User: The target is a Tox-REase-9 domain-containing protein from Bacillota.

Target sequence: MSVYAKGGSKSGSKGGRPSGRTFKSQYDIPTNDKGYTKSSLELGKKVHKEYMVDIDNGFTKRKEYVLPSGKRVDFIDFESKTVYELKPHNPNQINKGTKQLAGYLQEIETVFGEGWSTVLDTY

Starting nanobody: EVQLVESGGGLVQPGRSLTLSCAASGFSFETSMLGWYRQAPGKQRELVAAILAGDTTIADSVKGRFTISRDNAKNSIYLQMNSLRPEDTALYYCAAFDLSESSEIYWGQGTQVTVSS

All structures and binding outcomes discussed here are computed predictions, not measurements.

What does L34M+T57N+L99I do to the binder?

Reply: Binder L34 grazes target F59, binder T57 grazes target G58 and R62, and binder L99 rests against target F78 and F112. The variant comes out ahead in the prediction and becomes the running best. In CDR2, the new N57 hydrogen-bonds to the target's G58 backbone and lies against its R62, while M34 in CDR1 and I99 in CDR3 keep the old contacts. The hydrogen bond may explain the gain, but no mutation is tested alone.

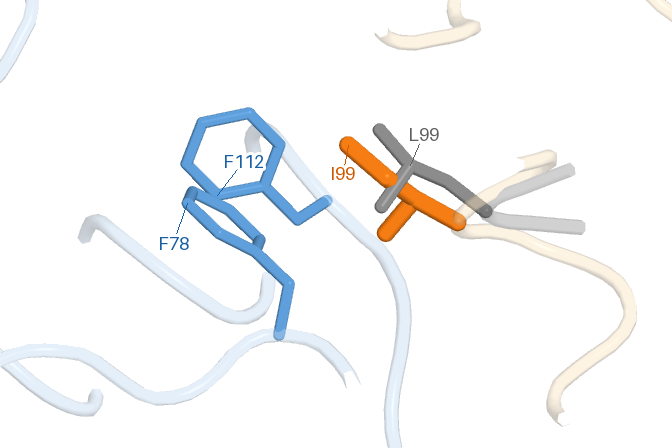
L99I beside target F78 and F112, with the old side chain gray, the new one orange and target residues blue. In every panel, a dashed line is a polar contact in that particular model; only those that persist from model to model count as bonds in the text.

User: What about D55G in CDR2?

Reply: D55 lightly touches target R62 and Y65. This mutation is expected to hurt. Glycine makes no lasting target contact, although binder F97 gains one with target F59. Losing a negative charge near the arginine, or loosening the loop, could be the cost.

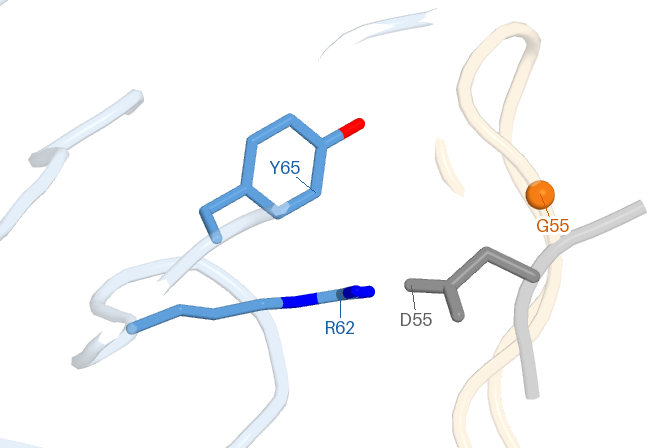
D55G with target R62 and Y65.

User: And I105V in CDR3?

Reply: I105 sits against target F59 and T60. The mutation is predicted to be harmless but brings no clear gain, so I105 stays. The shorter valine keeps only target F59, suggesting that the other contact is dispensable.

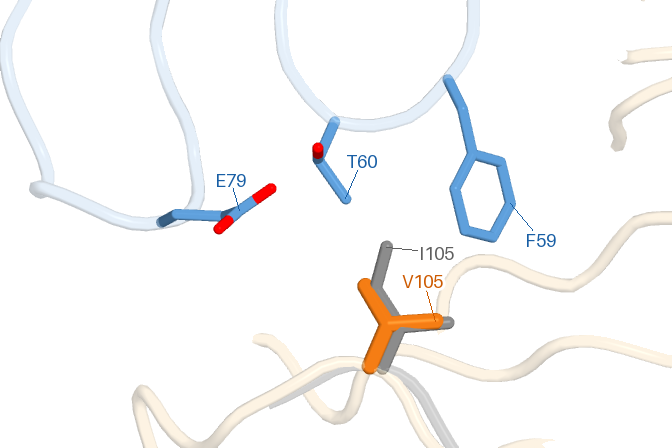
I105V with target F59, T60 and E79.

User: How does G35V in CDR1 fare?

Reply: G35 only just reaches target F59. The variant comes out far behind in the prediction, with no reliable binding arrangement. Glycine has no side chain, so valine may crowd the space for that aromatic ring or disturb the binder's own packing.

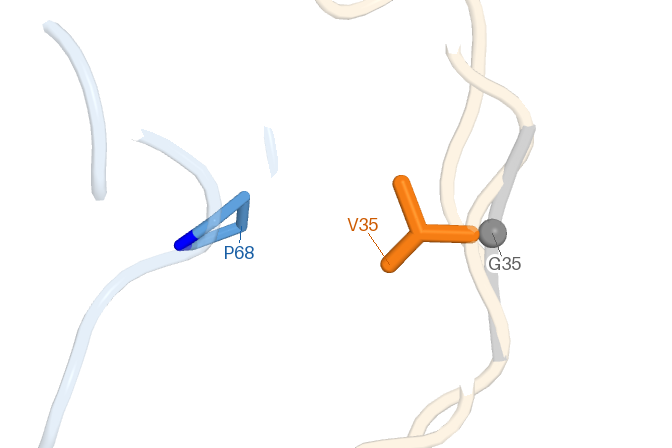
G35V near target P68, with the old binder laid onto the new pose.

User: What happens with M33V, also in CDR1?

Reply: M33 contacts target F59, T60 and F78. The mutation is predicted to be helpful and joins the running best. Valine keeps both phenylalanines, and CDR2 gains contacts: the L52 backbone hydrogen-bonds to target Y65, A53 meets target F112, and D55 settles against target Y65. A compact hydrophobic side chain perhaps lets the neighboring loop sit closer.

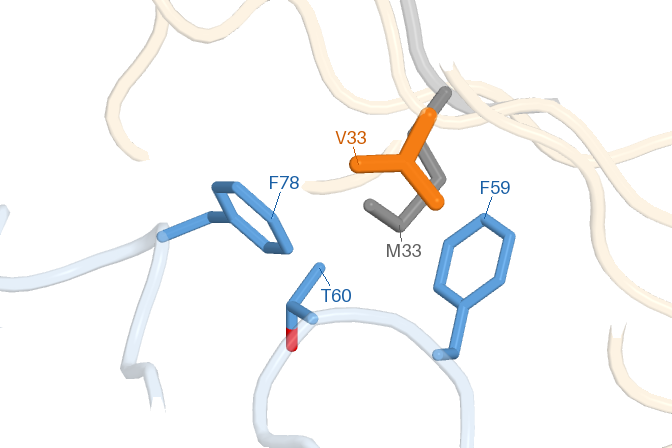
M33V with target F59, T60 and F78.

User: What about N57Y in the binder's CDR2?

Reply: Binder N57 hydrogen-bonds to the target's G58 backbone and leans on its R62. Tyrosine here is predicted to be harmful. It rests on target G58 but loses both earlier interactions, so the short amide probably suits this spot better than a large ring.

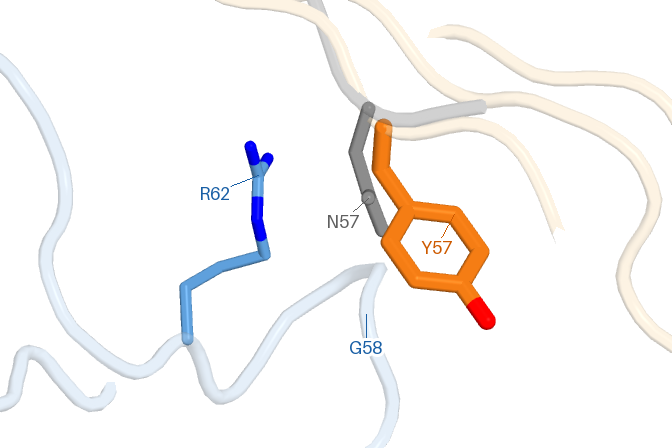
Binder N57Y with target G58 and R62.

User: And G35Q?

Reply: The glycine lies at the edge of target F59. Glutamine is expected to hurt badly, and the binder can no longer be placed with confidence. A flexible polar side chain fares like valine, which points to a lack of room.

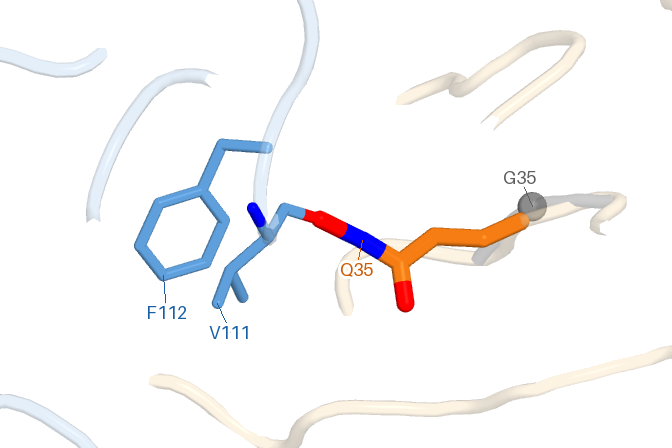
G35Q near target V111 and F112, with the old binder overlaid on the new pose.

User: How does V33T+F97L compare?

Reply: V33 touches target F59 and F78, while F97 in CDR3 covers target T60, F78 and E79. The pair comes out far behind in the prediction. Leucine keeps the same partners, but threonine loses target F78, and the CDR2 contacts that arrived with M33V disappear. The binder's I99 backbone does gain a hydrogen bond to target K81. A hydroxyl in a hydrophobic patch or the loss of a broad ring could each be responsible.

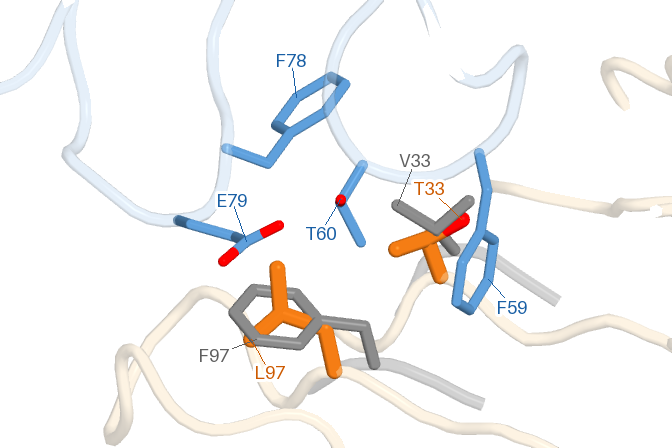
V33T+F97L with target F59, T60, F78 and E79.

User: What does G35I do?

Reply: It replaces the same glycine bordering target F59. The mutation is predicted to be very harmful, and no dependable pose emerges. Isoleucine would ordinarily suit a phenylalanine partner, but it apparently cannot fit here.

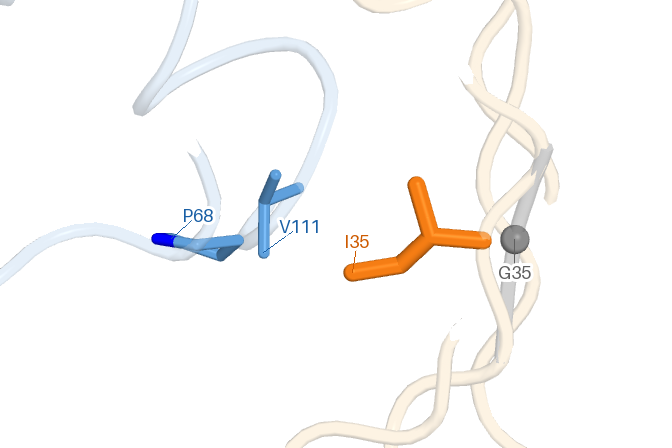
G35I near target P68 and V111, with the old binder superimposed on the new pose.

User: What about G35Y+L52R+A95V?

Reply: G35 grazes target F59, and A95 in CDR3 sits against it. L52 in CDR2 contacts target Y65, F78 and F112, with a backbone hydrogen bond to that tyrosine. The combination is expected to hurt greatly. The binder docks differently: Y35 hydrogen-bonds to the target's F59 backbone, R52 bonds to the target's N57 backbone and touches its F59, and V95 has no stable partner. Added bulk and charge may displace the binder, and the new hydrogen bonds do not compensate.

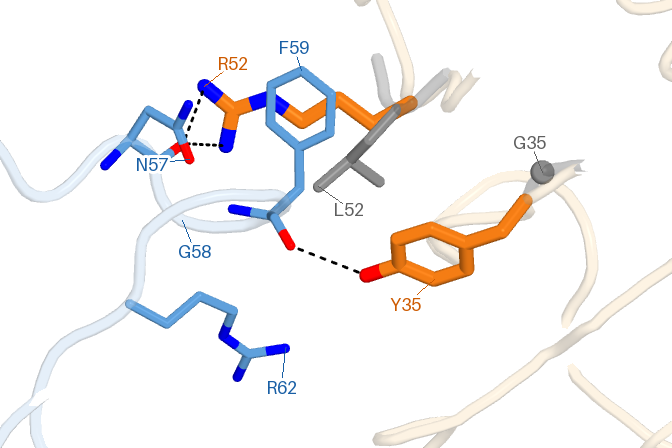
G35Y and L52R with target N57, G58, F59 and R62, the old binder laid onto the new pose.

User: And G35F+L52Y+A96F?

Reply: G35 and the CDR3 residue A96 both skim target F59, while L52 lies on target Y65, F78 and F112. This variant comes out far behind in the prediction, with a placement too uncertain to read contacts from. Three new rings may overfill the site, though the earlier variants suggest that replacing G35 could be enough.

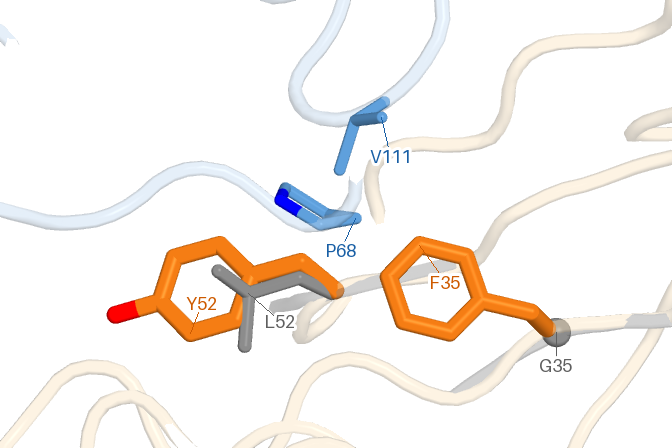
G35F and L52Y near target P68 and V111, with the old binder overlaid on the new pose.

User: How does L52Y+N57H fare?

Reply: Binder L52 touches target Y65, F78 and F112, and binder N57 engages target G58 and R62. The pair is predicted to be harmful. Y52 loses target F112 and its backbone hydrogen bond to target Y65, which now bonds to the binder's A53 backbone. H57 merely rests on target G58, as tyrosine did there. Either ring could be the poorer fit.

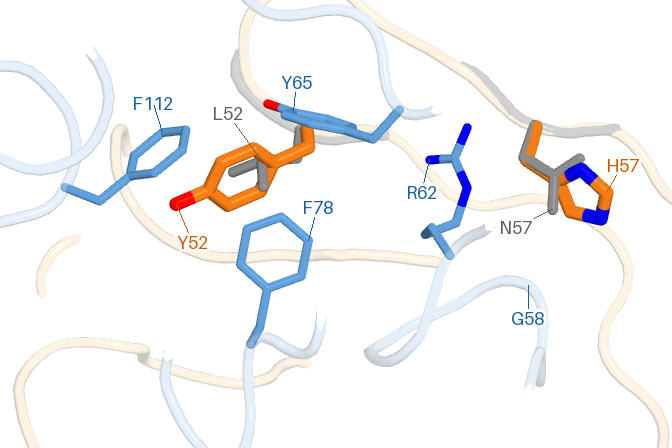
L52Y+N57H with target G58, R62, Y65, F78 and F112.

User: What happens with I99P in CDR3?

Reply: I99 lies against target F78 and F112. Proline is expected to hurt. It keeps only target F78, and binder A53 also loses target F112. Proline probably lacks the reach to cover both rings, and it may also bend the loop.

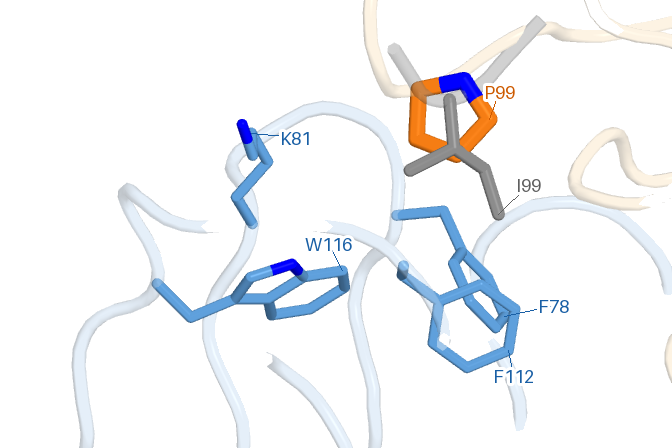
I99P with target F78, K81, F112 and W116.

User: What about G35A+T56V+I99R?

Reply: G35 grazes target F59, T56 in CDR2 grazes target R62, and I99 covers target F78 and F112. Together the mutations are predicted to be very harmful, leaving no trustworthy pose. Even a methyl group may be too much at binder position 35, or arginine may suit the aromatic patch poorly, but this variant cannot separate the causes.

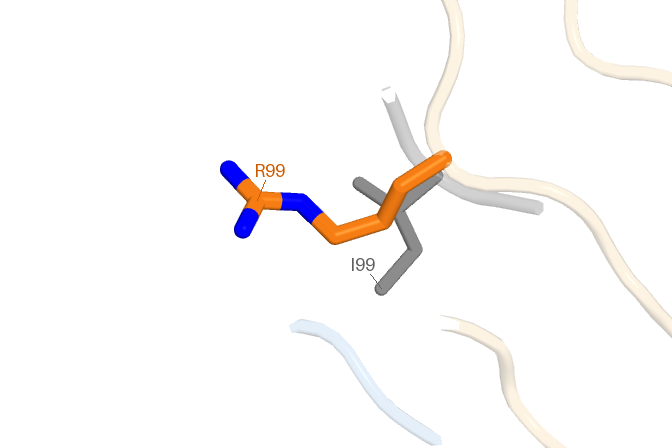
I99R with the old binder laid onto the new pose and no target residue close enough to draw.

User: And G54V+I58Y in CDR2?

Reply: Neither binder G54 nor I58 has a steady target contact. The pair is expected to help, and both mutations enter the running best. V54 reaches target P68 and binder D55 gains contact with target V66, while binder Y58 still has no lasting partner. Valine against the proline ring plausibly extends the hydrophobic interface, although an indirect contribution from the tyrosine remains possible.

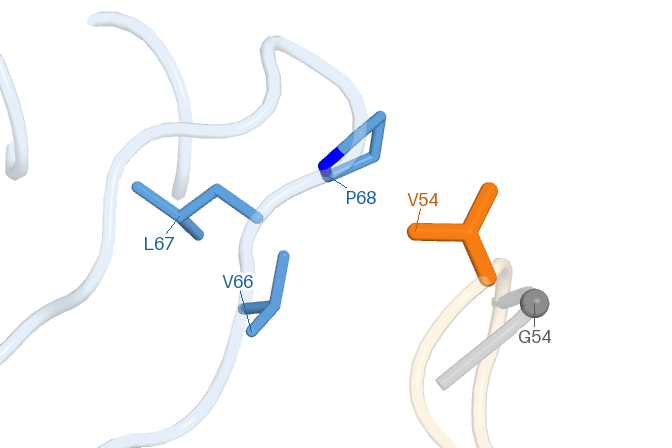
G54V with target V66, L67 and P68.

User: What does L52W do?

Reply: L52 nestles against target Y65, F78 and F112, its backbone bonded to the tyrosine. Tryptophan comes out far behind in the prediction. It spreads over target G58, F59, R62, Y65 and F78 and hydrogen-bonds to the F59 backbone, while the binder's T56 backbone bonds to target R62. However, it gives up target F112 and the bond to Y65. Binder V33 also loses target F78, and binder D55 loses target Y65. The large ring seems to make its contacts at its neighbors' expense.

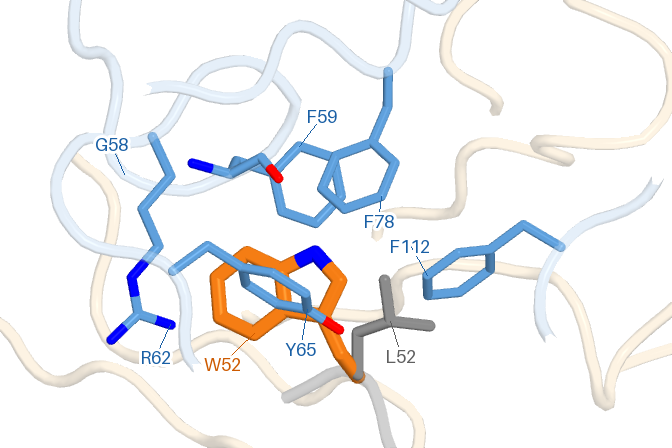
L52W with target G58, F59, R62, Y65, F78 and F112.

User: How about A53L, next to it?

Reply: In the running best, A53 only brushes target Y65, P68 and F112. The variant comes out about level in the prediction, so A53 stays. Leucine rests on target P68 and F112, and binder T31 also reaches target F112. The contacts do not explain why this brings no gain.

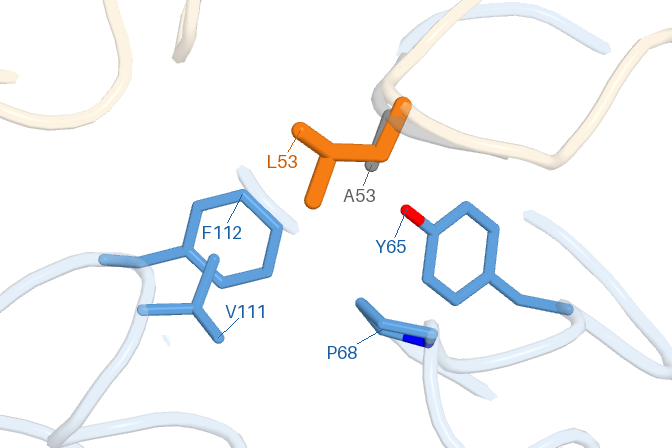
A53L with target Y65, P68, V111 and F112.

User: And A95I+S102F in CDR3?

Reply: A95 sits against target F59, and S102 lightly touches target K81. The pair is expected to hurt severely. Both new side chains contact those same partners, but binder L47 loses target F59, binder V54 loses target P68, and the binder's L52 backbone no longer bonds to target Y65. Isoleucine may wedge the interface apart, though the phenylalanine could also contribute.

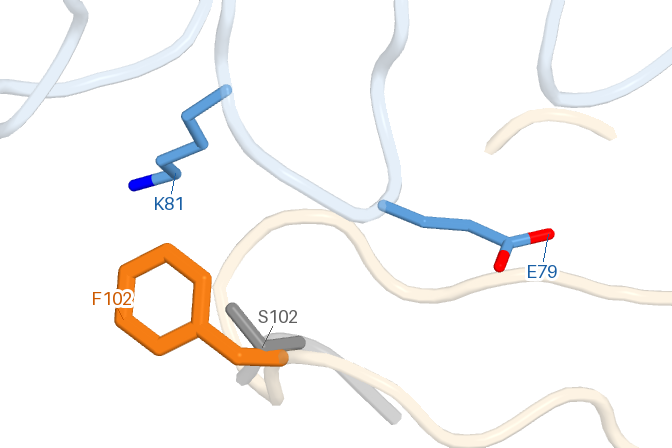
S102F with target E79 and K81.

User: Which design is best overall?

Reply: It carries M33V+L34M+G54V+T57N+I58Y+L99I and comes out far ahead of the start in the prediction, with a confidently modelled interface.

Final sequence: EVQLVESGGGLVQPGRSLTLSCAASGFSFETSVMGWYRQAPGKQRELVAAILAVDTNYADSVKGRFTISRDNAKNSIYLQMNSLRPEDTALYYCAAFDISESSEIYWGQGTQVTVSS

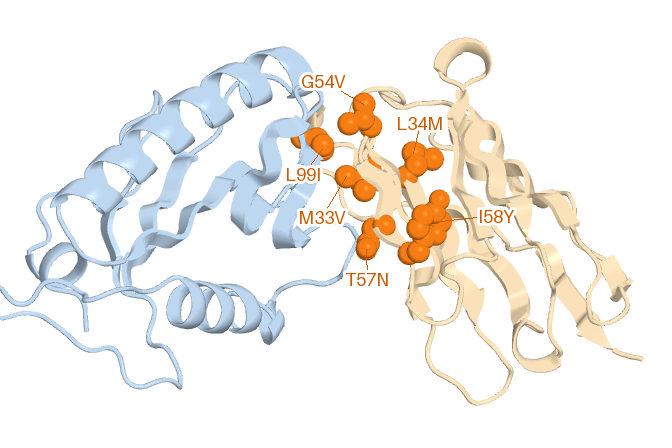
The final complex, with the target pale blue, the binder pale orange and side chains that differ from the start as orange spheres.

User: What does this target want from a binder?

Reply: The predictions favor a close hydrophobic fit around target F59, supplied by binder V33, Y37, L47, A50, A95 and I105, with G35 apparently leaving room. On the neighboring aromatic patch, they favor medium aliphatic side chains, binder L52 and I99, against target F78 and F112, while binder F97 covers target T60, F78 and E79.

In CDR2 they favor short polar side chains at positions 55 and 57. Binder D55 forms a salt bridge with target R62 and a hydrogen bond to the target's V66 backbone, and binder N57 bonds to the target's G58 backbone. A small hydrophobic residue at binder position 54 may add to this by reaching target P68.

The predictions argue against replacing binder G35, putting rings at positions 52 or 57, removing the D55 side chain or placing proline at 99. Extra bulk at 95 and polarity at 33 also look unfavorable, though only in combined variants. Above all, they favor keeping the fit around target F59, Y65 and F112 intact over adding contacts with larger side chains.